# A nanobody against a GNAT acetyltransferase domain

A proline sits in a loop just ahead of a helix, offering a nonpolar ring for a binder to lean on. It belongs to the target, an acetyltransferase (GNAT) domain-containing protein from Bacteroidota.

Target sequence: MSLTIQQVPLEIIWQVRQEVMYPEHTIEQVKLEDDALGRHLGLFAAGELRSVISLFQQGDSLQFRKFATLLPHQGKGFGKHLLQEVFAQAKADGLATIWCNARTAAAPLYQQFGMVPIGETWQQHGHQFVKMQVTL

Starting nanobody: QVQLQESGGGLVQAGGSLRLSCKASGITSSIRIITWYRQAPGKERELVALITSGGSTNTVDSVKGRFTISRDNVQNTVYLEMNNLKPEDTAVYYCNAWVRGIISHYWGQGTQVTVSS

The two are predicted to dock like this:
Amino acid sequence: MSLTIQQVPLEIIWQVRQEVMYPEHTIEQVKLEDDALGRHLGLFAAGELRSVISLFQQGDSLQFRKFATLLPHQGKGFGKHLLQEVFAQAKADGLATIWCNARTAAAPLYQQFGMVPIGETWQQHGHQFVKMQVTL
Amino acid sequence: QVQLQESGGGLVQAGGSLRLSCKASGITSSIRIITWYRQAPGKERELVALITSGGSTNTVDSVKGRFTISRDNVQNTVYLEMNNLKPEDTAVYYCNAWVRGIISHYWGQGTQVTVSS
């Protein structure tokens, strides 16, 4: 299966966030204030979009946010593949850290990439979160 | 279903201009975004410019001020006007149409642009 990674228009990124992560929110409510500064990628399988991720670099640190796989394609490894490529590129670029604010339910996936929890958990919108980080 | 056909590529000297066309056919009323991408030899495909069905446009910083995207809704054609071309603009240029939702999009076959020094 041919897998490629490409930038995706923000309008499409917002639709994915709304459909996959926040179906009860409006498109305006899923936008991030700093989206225009981010790099928004999609994994494509045979030319069709499967997963998305939003990347925000500050110095040598890379934050990822809004990591989502389209509903019909979940559970098939597409998200993991996209994250593998993000990590590989960050290492090739010489970045020092990757981090995210993770739902605790997703922590096992991120731990496979060497990420560890930092600090206390908190609650937001019915979900428990923790910052996770790895030194590259 | 949407079909896209690019045209207008070719060989041009540095500093020159080209206008690429992306003609859409099929269920064109479903198109929400037309995007131009390019792929240079040995590089990944990168986004260049887009235009929404509402007429909003965006171009990436590397071509800002040199490339302009526009639409002719009567002809169902989107144009990429490329001015002050540089050798680093050499690539295959592809158009892509995003339709209903996040899972439906279509690619054209691409058109070669070669800029000689």

Numbering runs sequentially along each chain, without an antibody scheme. Nothing here is measured: all structures and binding outcomes are predictions. Each mutant is compared with the template, meaning the best design so far.

The proline is target P9, and the starting binder meets it with L47 and L50. Binder I33, W98 and I102 share target I12 on the helix, while binder Y37 hydrogen-bonds to the backbone of target Q7.

## CDR1 and CDR3 along the helix

The binder substitution I33R is computed to be unfavorable. In the template, this CDR1 isoleucine rests against target E11 and I12, whereas the mutant cannot be placed with confidence. Arginine might seem a natural partner for the glutamate, but it probably makes a poor nonpolar cover for I12.

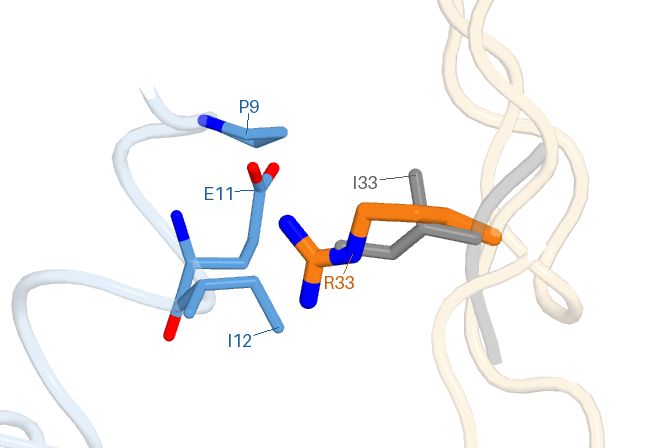
Binder I33R overlaid on the template's pose near target P9, E11 and I12, with the old side chain gray, the new one orange and target residues blue. In every panel, a dashed line is a polar contact in that particular model; the text counts only contacts that most of the models share.

For I33T, the computed outcome is also unfavorable. The binding arrangement again becomes uncertain, although threonine keeps isoleucine's branching and is smaller and more polar. Together, the two mutants suggest that target E11 and I12 are best met by a sizable hydrophobic side chain.

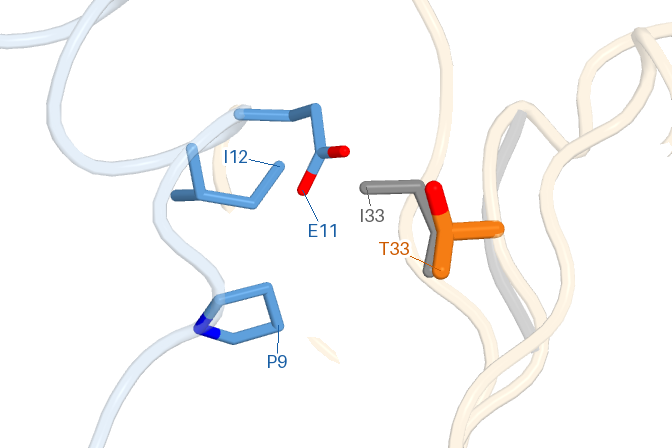
Binder I33T overlaid on the template's pose, with target P9, E11 and I12.

G101A, in CDR3, is computed to be about neutral. The glycine only grazes target I12 and Q15, the alanine finds no lasting partner, and binder I102 loses touch with target L70. The added methyl group apparently has little to do, and the template stays.

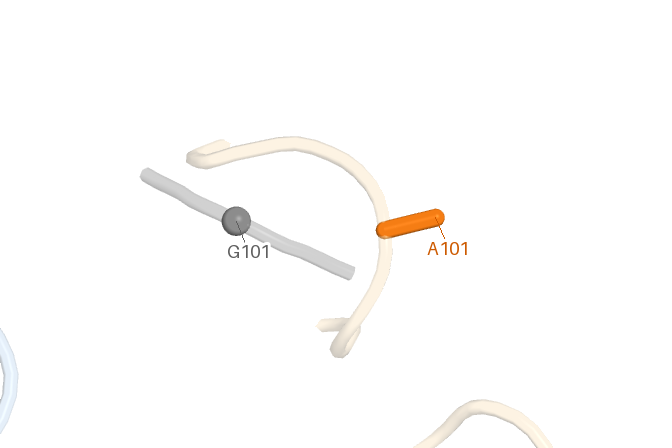
Binder G101A with the old binder overlaid on the new pose, and no target residue near enough to draw.

Reversing a CDR1 charge with R32E is computed to be unfavorable. The arginine merely brushes target Q15, yet the mutant has no reliable placement. So faint a contact does not explain the result, though repulsion from the helix's glutamates is a possibility.

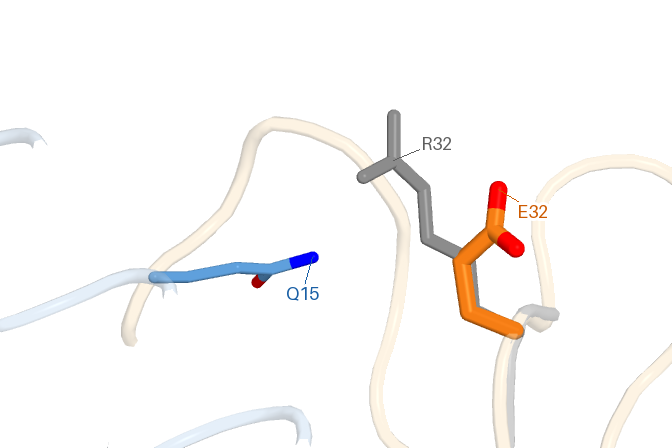
Binder R32E overlaid on the template's pose, with target Q15.

T35R, also in CDR1, comes out unfavorable in the computation. The small threonine lies just within reach of target P9, and with arginine the model settles on no clear arrangement. A long, charged side chain probably crowds this nonpolar patch.

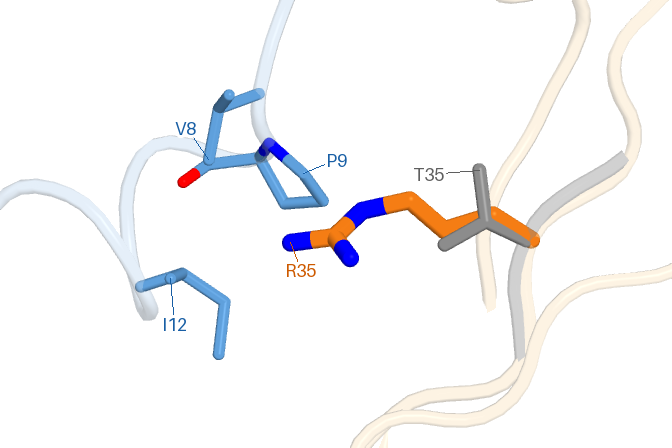
Binder T35R overlaid on the template's pose, with target V8, P9 and I12.

## CDR3 beside the target's strands

Made together, S104R and H105Q are computed to be favorable. Binder S104 has no regular partner, whereas R104 forms a salt bridge with target E48. Binder H105 lies against target F44 and hydrogen-bonds to the backbone of target G47; Q105 keeps the F44 contact and bonds to target Q6 instead.

Elsewhere, binder W98 leaves target L49, and binder I102 leaves target E19. The new polar pairings plausibly outweigh these losses, but neither substitution can be credited alone. Both enter the template.

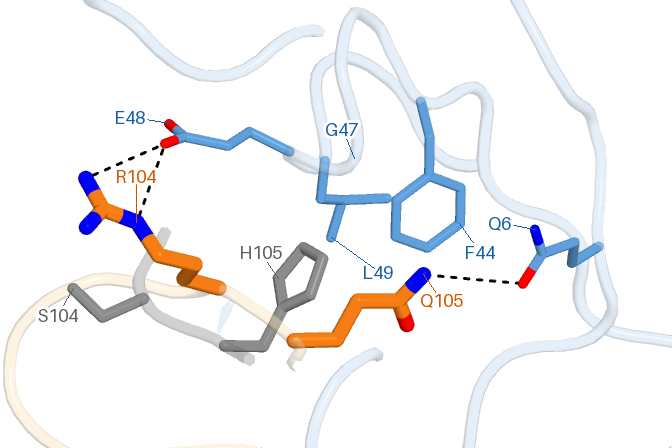
Binder S104R and H105Q with target Q6, F44, G47, E48 and L49.

## The hydrophobic patch and its edges

The pair L50Q and W98R is computed to be strongly unfavorable. In the template, CDR2's L50 touches target P9, and CDR3's W98 spreads over target V8, P9, I12 and F44. The mutant yields no trustworthy complex. Putting polar and charged groups on this greasy surface is the likely cost, though the share of each is unknown.

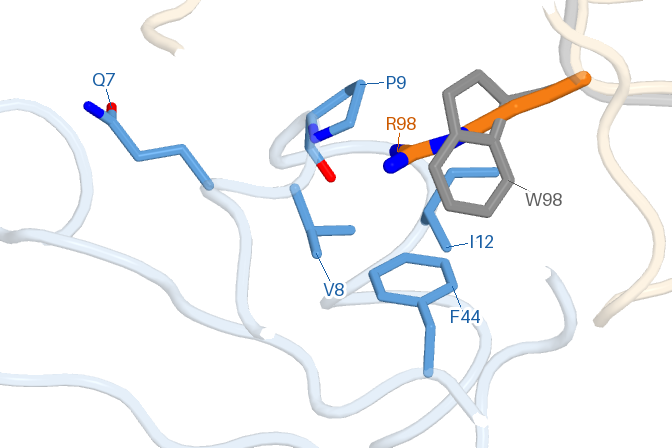
Binder W98R overlaid on the template's pose, with target Q7, V8, P9, I12 and F44.

Moving a side-chain branch with I103L is computed to be favorable. This CDR3 isoleucine contacts target Q15 and L49; leucine keeps Q15 and trades L49 for target I12 and L70. Binder W98 meanwhile loses target V8. With size and polarity unchanged, shape is the likely difference, and L103 is carried forward.

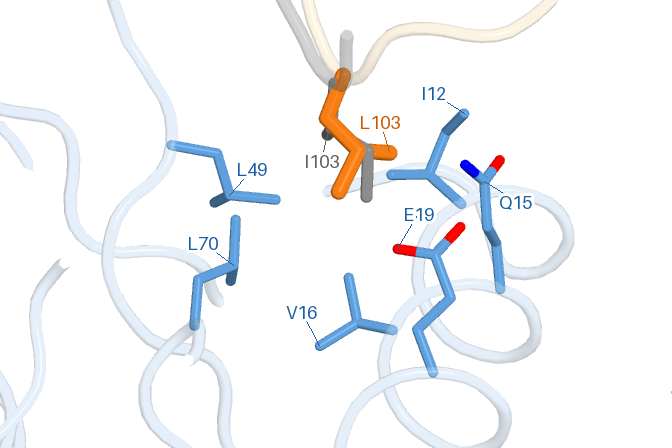
Binder I103L with target I12, Q15, V16, E19, L49 and L70.

With L50Y, the computed effect is favorable. Tyrosine preserves the leucine's contact with target P9 and adds a hydrogen bond to the backbone of target L10. Aromatic rings often sit well against proline, and this one also carries a polar group to the edge of the patch. The template now includes Y50.

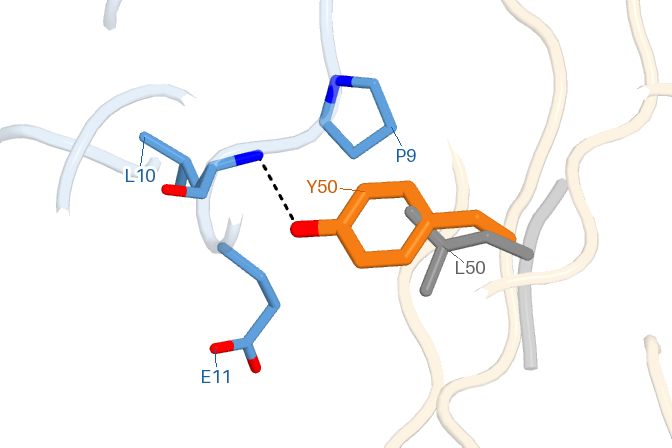
Binder L50Y with target P9, L10 and E11.

Removing a CDR3 side chain through L103G makes little computed difference. Leucine's contacts with target I12 and L70 give way to a hydrogen bond between the glycine's backbone and that of target L49. Binder W98 also regains target V8, and binder I102 gains target V16. These gains may offset the loss, so leucine looks dispensable, although the template keeps it.

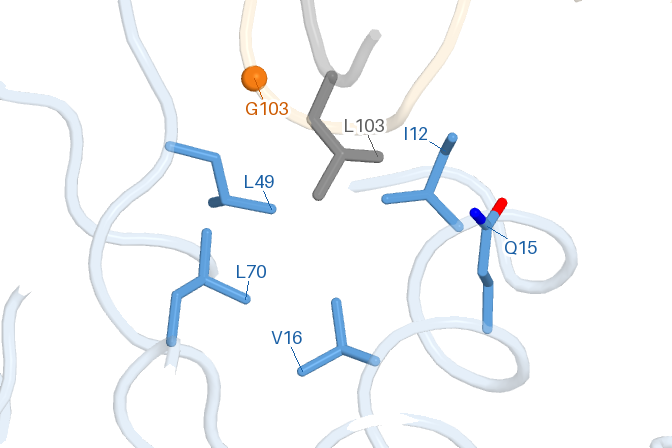
Binder L103G with target I12, Q15, V16, L49 and L70.

W98I is computed to be strongly favorable. The tryptophan covers target P9, I12 and F44, while the smaller isoleucine holds only I12 and F44. Other binder residues gain contacts: T35 with target P9, L47 with target V8, and I102 with target E48. The bulky ring may have been keeping the surfaces apart, whereas isoleucine stays hydrophobic and lets its neighbors settle in. I98 joins the template.

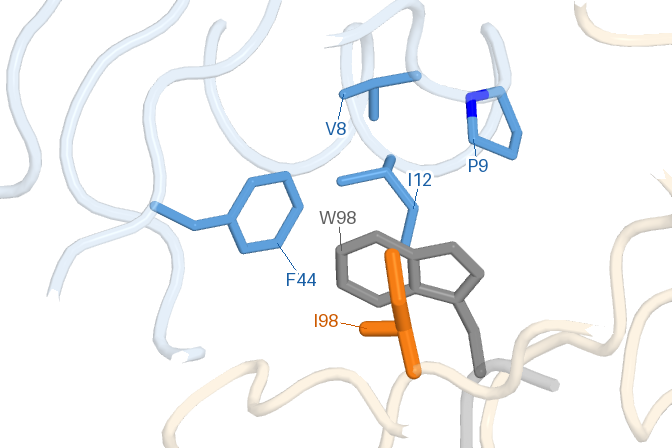
Binder W98I with target V8, P9, I12 and F44.

## CDR2 at the start of the helix

S56G leaves the computed outcome essentially unchanged. This CDR2 serine only skims target E11, and glycine makes no consistent contact. The position seems peripheral, and the serine stays.

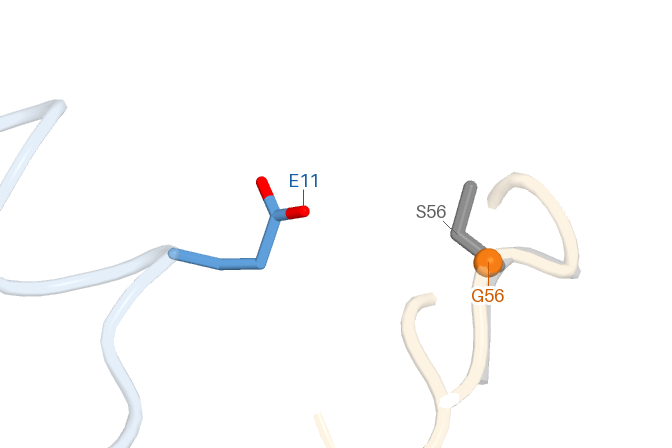
Binder S56G with target E11.

Enlarging the ring with Y50W is computed to be roughly neutral. In the current template, tyrosine lies against target P9 and E11. Tryptophan keeps P9 and hydrogen-bonds to E11, but binder I33 loses its own contact with that glutamate. Either ring appears to suit this spot, and Y50 remains.

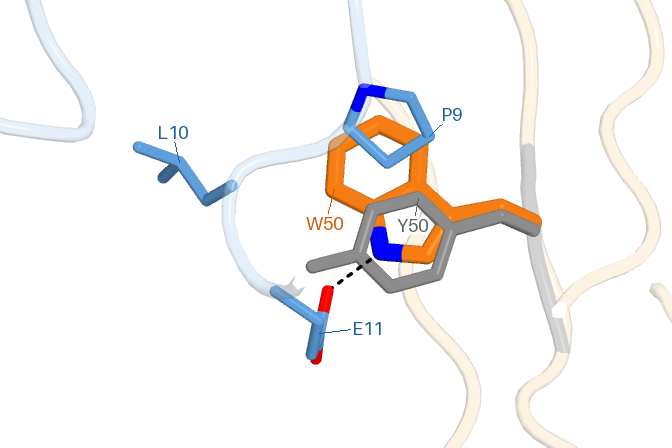
Binder Y50W with target P9, L10 and E11.

## The two flanks of the site

Combining Y50F with R104S is computed to be strongly unfavorable. In the template, binder Y50 meets target P9 and E11, while binder R104 lies along target E48, forms a salt bridge with it and hydrogen-bonds to the backbone of target A46. The mutant's position on the target is unresolved. Serine lacks the charge and reach for those interactions, but phenylalanine's missing hydroxyl may matter too.

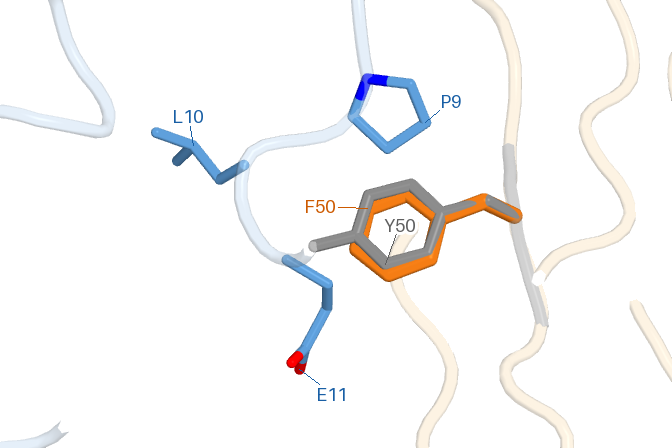
Binder Y50F overlaid on the template's pose, with target P9, L10 and E11.

For R32K with R104N, the computed result is strongly unfavorable as well. Binder R32 by now hydrogen-bonds to target Q15, and binder R104 engages target A46 and E48; the mutant has no dependable placement. Lysine keeps the charge but changes the bonding geometry, while asparagine is short and neutral. This mutant and the previous one both lose R104, which points to its importance without isolating it.

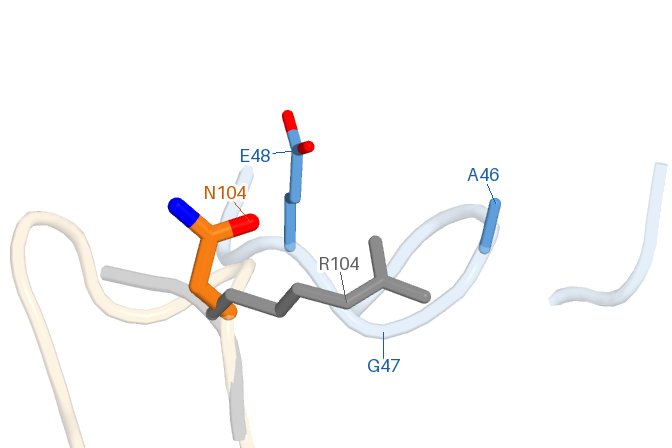
Binder R104N overlaid on the template's pose, with target A46, G47 and E48.

## The whole interface

The best design carries L50Y, W98I, I103L, S104R and H105Q. It is computed to be far more favorable than the start, and its interface is predicted with confidence.

Final nanobody: QVQLQESGGGLVQAGGSLRLSCKASGITSSIRIITWYRQAPGKERELVAYITSGGSTNTVDSVKGRFTISRDNVQNTVYLEMNNLKPEDTAVYYCNAIVRGILRQYWGQGTQVTVSS

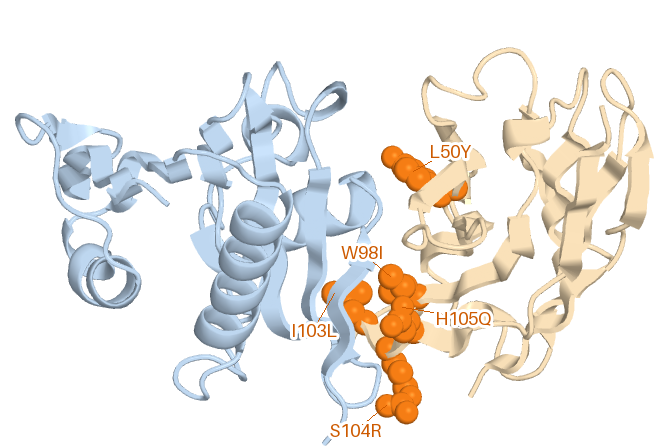
The final complex, with the target pale blue, the binder pale orange and side chains that differ from the start as orange spheres.

At the center, the predictions favor hydrophobic side chains of moderate size over target P9, I12 and F44. Isoleucine suits binder positions 33 and 98, with a small T35 and framework L47 alongside. Binder position 50 favors an aromatic ring with a hydrogen-bond donor, tyrosine or tryptophan, against target P9 and E11.

Around that center, the predictions favor polar partners. Binder R104 pairs with target E48, binder Q105 with target Q6, and binder R32 with target Q15. In the final model, the backbones of binder L103 and Q105 also bond to those of target L49 and G47. From the framework, binder Y37 bonds to the backbone of target Q7, and binder E44 forms a salt bridge with target R39. Binder positions 56 and 101 tolerate the small changes tried, and 103 accepts leucine or glycine.

The predictions argue against arginine at binder position 33 or 35, threonine at 33, glutamate at 32 and the bulk of tryptophan at 98. On the weaker evidence of paired substitutions, they also discourage making the hydrophobic center polar or giving up the arginine that faces target E48.